User: The target is a YbjN domain-containing protein from Moraxella: MMMTMKLLKKLKQLLNIDTPQDDTAKPISTQTLADTDNPMANVKPSCDTLEHLPITSAIANWLDSHDWQYEHRPSDAYGMMPSGVAQVHYLIVPFGDGDEDWTCVFRINERTHLVSVFGVLTDVVPVTHYAPMMMSLAMANLGIPFGNLELDPTDGEVRAKASFDAEFTTITDHALDCYLQGVASLTELAQKLYRDVMSEQEPSPIVLDYLNLHHSPDDEQDQSPSGSFFEPTQQYQ

The starting minibinder is: GPTVEELLEDPEVREQVIEVFEEALRKAKADGASPGELRRQRRKVLSVADAMGLMNEALHRRIMAVYRAPTQ

Where do they meet?

Model: The binder's first two helices cover a hydrophobic patch including the target's Leu7, Leu11, Leu15 and Leu211. Its third and fourth helices meet target loops around Asp123 to His129 and Asp155. All structures and outcomes here are model predictions, plausible but unconfirmed by experiment.

User: What do Arg43 to His and Leu46 to Met do in the binder's third helix?

Model: They are predicted to be beneficial, giving the current lead. Arg43 lay against the target's Val124 and Asp155; as the pose shifts, His43 hydrogen-bonds to its Tyr130 and Val125 backbone. Position 46 makes only glancing contact either way. The new bonds may help, but neither substitution is tested alone.

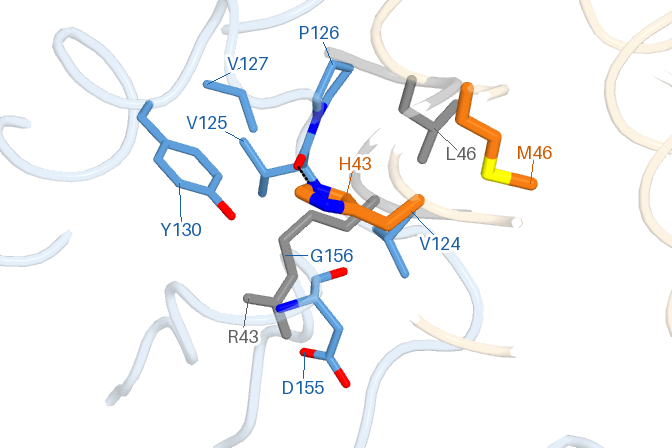
Arg43 to His and Leu46 to Met near target Val125 and Tyr130, with old side chains gray, new ones orange and target residues blue. The close-ups each come from a single predicted structure, whose polar contacts are dashed; a bond that most other predictions lack is treated as absent in the text.

User: What about Glu22 to Leu and Ala28 to Pro in helix two, with Arg42 to Leu and Met52 to Ile in helix three?

Model: Predicted affinity is higher, and all four carry forward. The pose shifts again, and Leu42 settles against the target's Val124, a suitable hydrophobic partner. Ile52 gives up contact with target Leu211, while positions 22 and 28 have no stable contacts. Credit cannot be assigned individually.

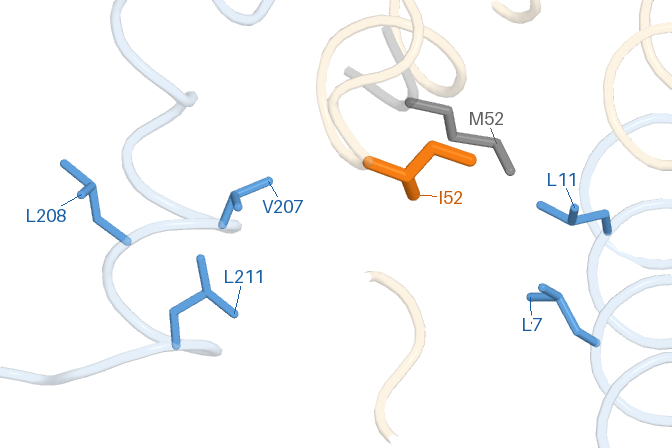
Met52 to Ile near target Val207 and Leu211.

User: And His43 to Met with Ile52 to Met?

Model: This trial comes out far behind in the prediction, so the current lead stays. Met52 regains the target's Leu211, but Met43 only rests against its Val127, Tyr130 and Asp155 in a shifted pose. Losing histidine's hydrogen bonds is a plausible cause.

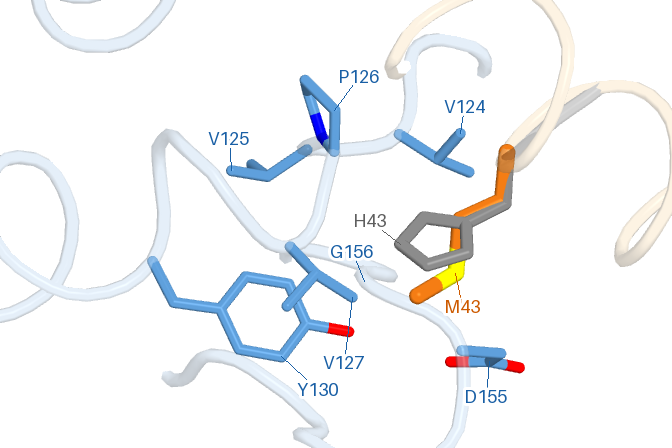
His43 to Met near target Val125 and Tyr130, with the old binder laid onto the new pose.

User: How do Phe21 to Met in helix two and Ser47 to Ala in helix three fare?

Model: They are computed to be highly unfavorable and are dropped. Phe21 touched the target's Leu15, and Ser47 hydrogen-bonded to its Val127 backbone, which alanine's side chain cannot do. The variant has no reliable placement, so the cause is uncertain.

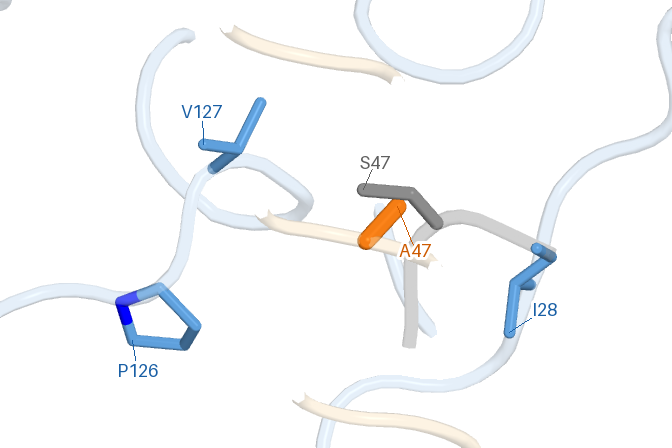
Ser47 to Ala near target Pro126 and Val127.

User: Suppose His43 to Met and Ile52 to Met come with Asp50 to Ser in helix three and His60 to Asp in helix four?

Model: That is predicted to weaken binding, and the current lead holds. Hydrogen bonds vanish from position 43, from position 50 to the target's Thr128 and His129, and from position 60 to its Asp123. The contacts do not explain why this costs less than the two methionines alone.

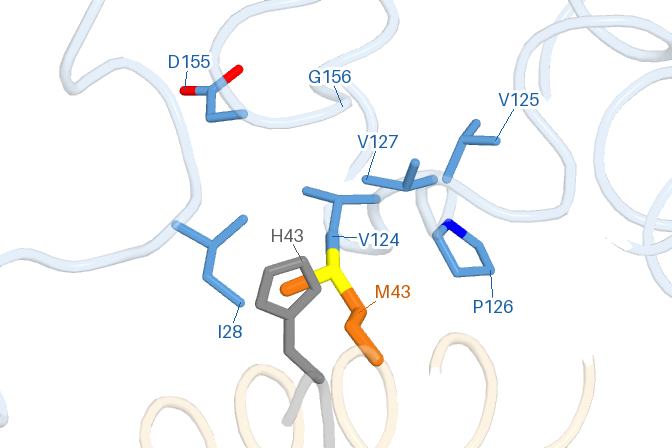
His43 to Met near target Val124 and Val125.

User: What of Leu7 to Met in the binder's first helix, with Ile52 to Phe?

Model: The pair is predicted to be neutral and is not kept. Met7 adds contact with the target's Thr4, and Phe52 reaches its Leu11, Leu208 and Leu211. The binder's Val4 and Val48 lose contacts, perhaps offsetting those gains.

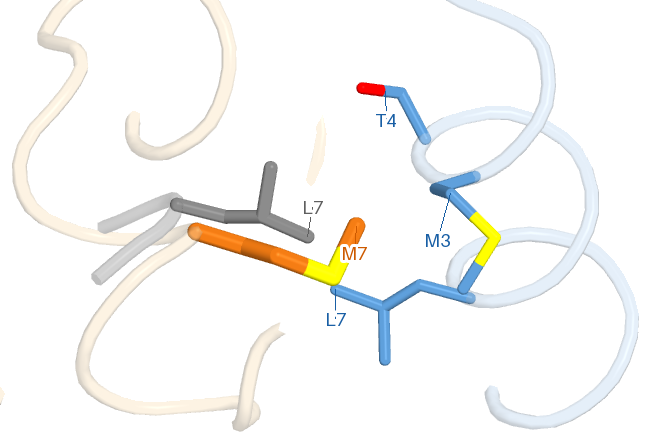
Binder Leu7 to Met near target Met3, Thr4 and Leu7.

User: And Glu5 to Pro in helix one, with His43 to Met?

Model: Predicted affinity is much lower, leaving the current lead in place. Glu5 had no stable target contact, but proline may disturb its helix, and methionine cannot replace His43's hydrogen bonds. No dependable pose emerges to show which matters.

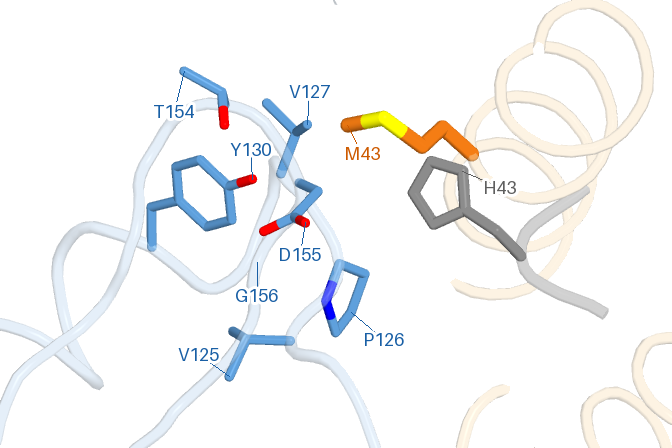
His43 to Met near target Val125, Tyr130 and Asp155.

User: What happens with Leu42 to Trp and Ser47 to Val?

Model: They are predicted to be strongly deleterious and are discarded. The model cannot place this variant confidently. Tryptophan may crowd the target's Val124, where leucine fitted, and valine lacks the hydroxyl that serine offered to the target's Val127 backbone.

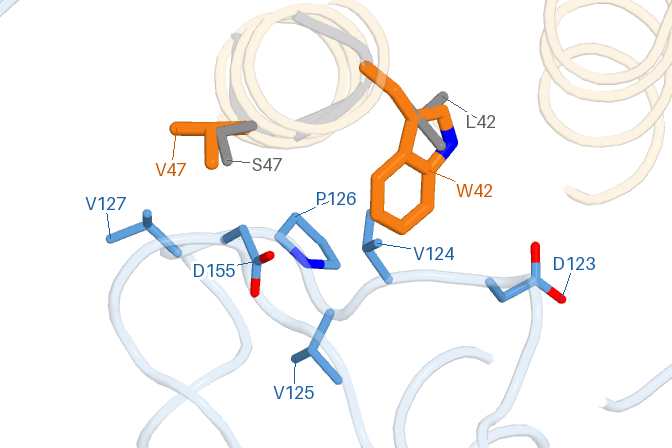
Leu42 to Trp and Ser47 to Val near target Val124 and Val127, with the variant laid onto the earlier pose.

User: How about Arg68 to Tyr in helix four?

Model: It comes out behind in the prediction and is set aside. Arg68 only grazed the target's Thr122, whereas tyrosine contacts it and forms a hydrogen bond. That apparent gain leaves the result unexplained.

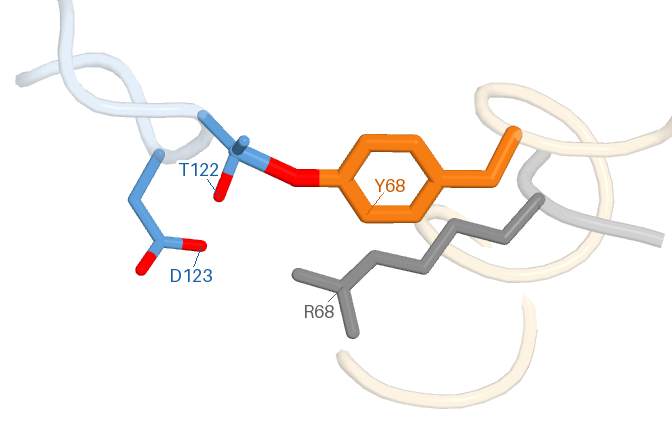
Arg68 to Tyr near target Thr122 and Asp123.

User: And His43 to Tyr with Met64 to Asp in helix four?

Model: They are predicted to weaken binding greatly, so neither stays. The pose is uncertain. Tyrosine may not fit histidine's bonding geometry, and aspartate replaces a side chain resting on the target's Thr122 with a negative charge near its Asp123.

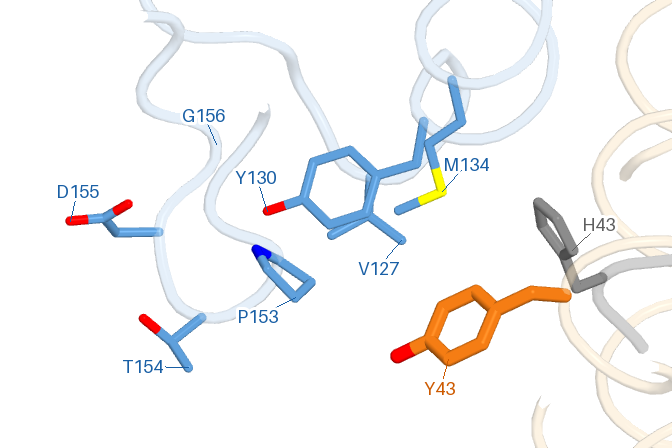
His43 to Tyr near target Tyr130 and Asp155.

User: What does Gln16 to Leu do in helix two?

Model: Predicted affinity is essentially unchanged, and the current lead retains Gln16. Both side chains lie against the target's Leu8, so extra hydrophobicity seems to add little here.

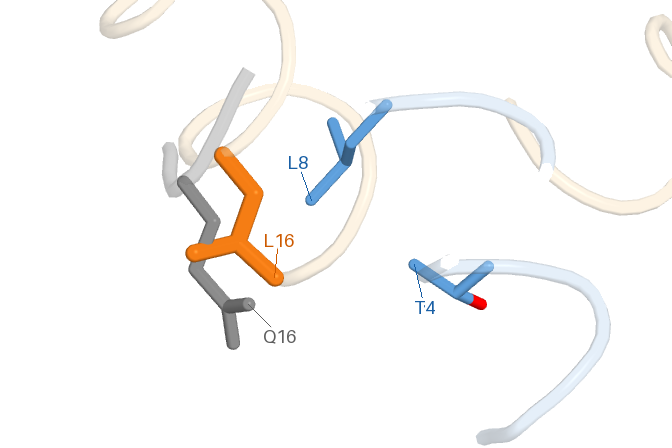
Gln16 to Leu near target Thr4 and Leu8.

User: And Gln16 to Glu with His60 to Gln?

Model: This trial is computed to be very unfavorable and is not adopted. Glutamate would put a charge beside the target's Leu8, and glutamine may not reproduce His60's hydrogen bond to target Asp123. Without a trustworthy pose, both explanations are tentative.

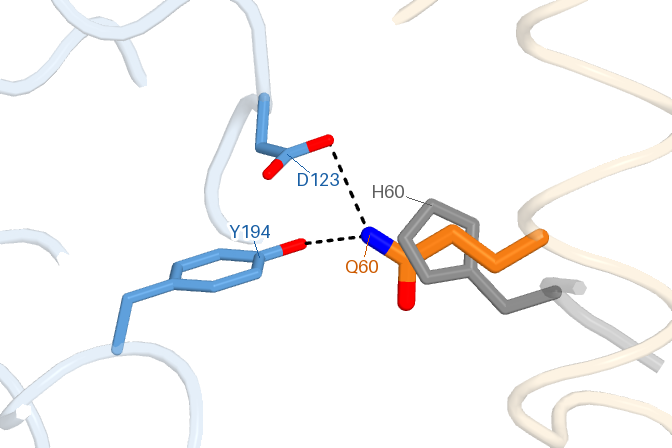
His60 to Gln near target Asp123 and Tyr194.

User: What about His43 to Arg with Ile52 to Met?

Model: The pair is predicted to strengthen binding and becomes the current lead. Arg43 keeps a hydrogen bond to the target's Tyr130, adds bonds to its Pro153, Thr154 and Phe230 backbones, and forms a salt bridge with its Glu231. Met52 reaches target Leu11 and Leu211.

The earlier double methionine variant differs only at position 43, so arginine clearly outperforms methionine there in the prediction. The starting Arg43 lacked these bonds, suggesting that they depend on the surrounding design.

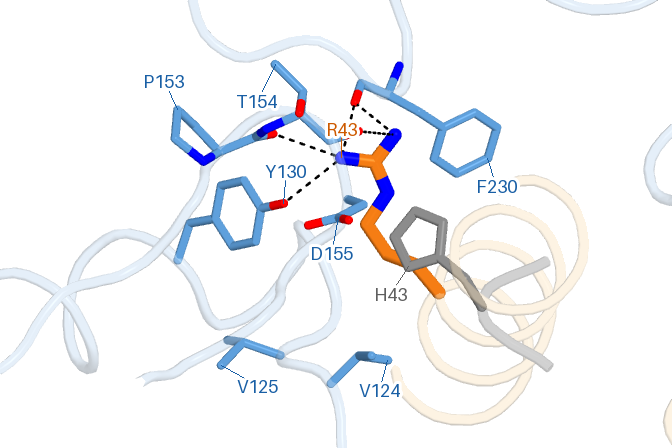
His43 to Arg near target Tyr130, Pro153, Thr154 and Phe230.

User: How does Val20 to Ile in helix two fare?

Model: It is computed to be favorable and carries forward. Valine touched the target's Leu11 and Lys12; isoleucine also reaches its Leu8 and Ile17. The extra carbon probably fills this hydrophobic patch better.

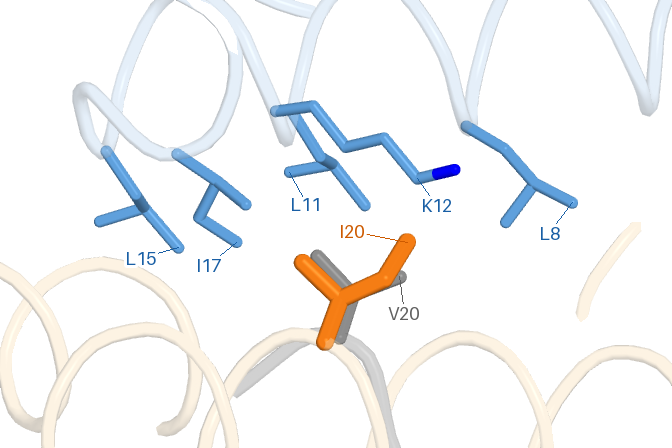
Val20 to Ile near target Leu8, Leu11, Lys12 and Ile17.

User: And Ile20 to Phe with Arg39 to Val in helix three?

Model: Predicted affinity is far lower, so the current lead stands. No reliable pose is found. Phenylalanine may be too bulky for isoleucine's space, and valine cannot keep Arg39's salt bridges to the target's Asp155 and Glu157.

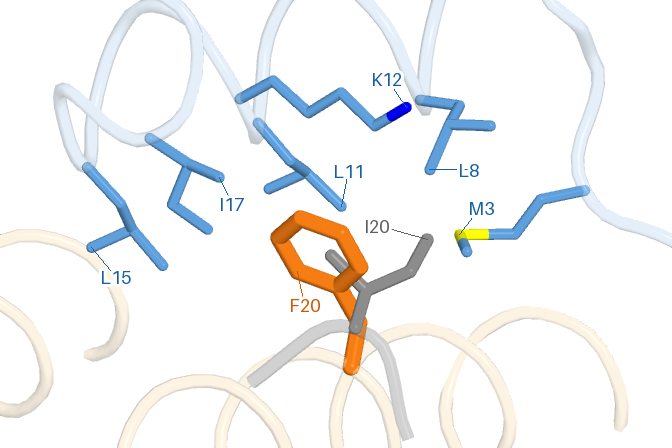
Ile20 to Phe near target Leu8, Leu11 and Leu15.

User: What about Ile20 to Val with Arg61 to Ala in helix four?

Model: This comes out ahead in the prediction and becomes the current lead. Val20 gives up the target's Leu8 and Ile17. Compared with the earlier Val20 lead, only Ala61 is new, which points to that substitution. Neither residue at 61 steadily touches the target, so contacts do not explain the gain.

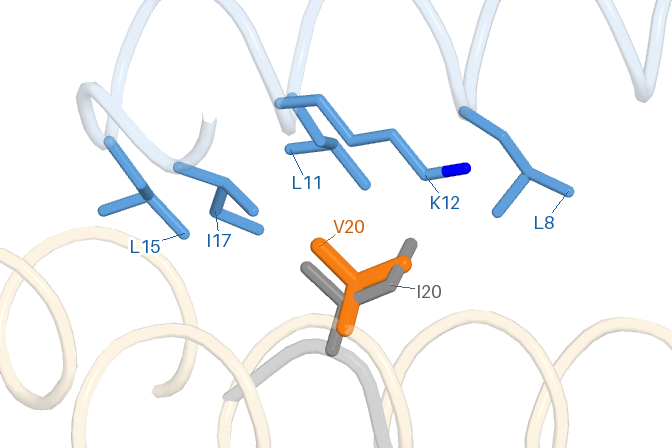
Ile20 to Val near target Leu11 and Lys12.

User: Which design is best overall?

Model: That last one, with much higher predicted affinity than the start and a confidently modelled interface. Its net substitutions are Glu22 to Leu, Ala28 to Pro, Arg42 to Leu, Leu46 to Met and Arg61 to Ala.

Its sequence is: GPTVEELLEDPEVREQVIEVFLEALRKPKADGASPGELRRQLRKVMSVADAMGLMNEALHARIMAVYRAPTQ

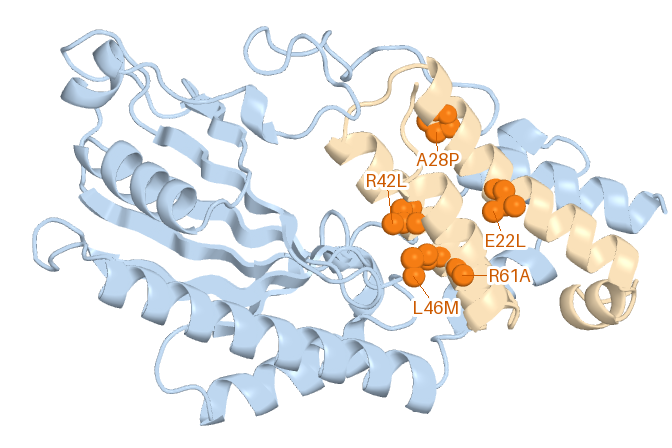
The final complex, with the target pale blue, the binder pale orange and side chains differing from the start as orange spheres.

User: What does this target want from a binder?

Model: The predictions favor hydrophobic side chains against its leucine-rich helices: binder Val4, Leu7, Val17, Phe21 and Met52, with valine or isoleucine at 20. Leu42 suits the target's Val124.

Along the target's loops, they favor specific polar partners: binder Arg43 for Tyr130 and nearby backbone, Arg39 for Asp155 and Glu157, Ser47 for the Val127 backbone, Asp50 for Thr128 and His129, and His60 for Asp123. Away from the interface, they prefer alanine to arginine at 61.

They argue against methionine at 43 and tyrosine at 68. Removing those polar partners or placing large aromatics at 20, 42 or 43 also looks risky, although that evidence comes from combined substitutions.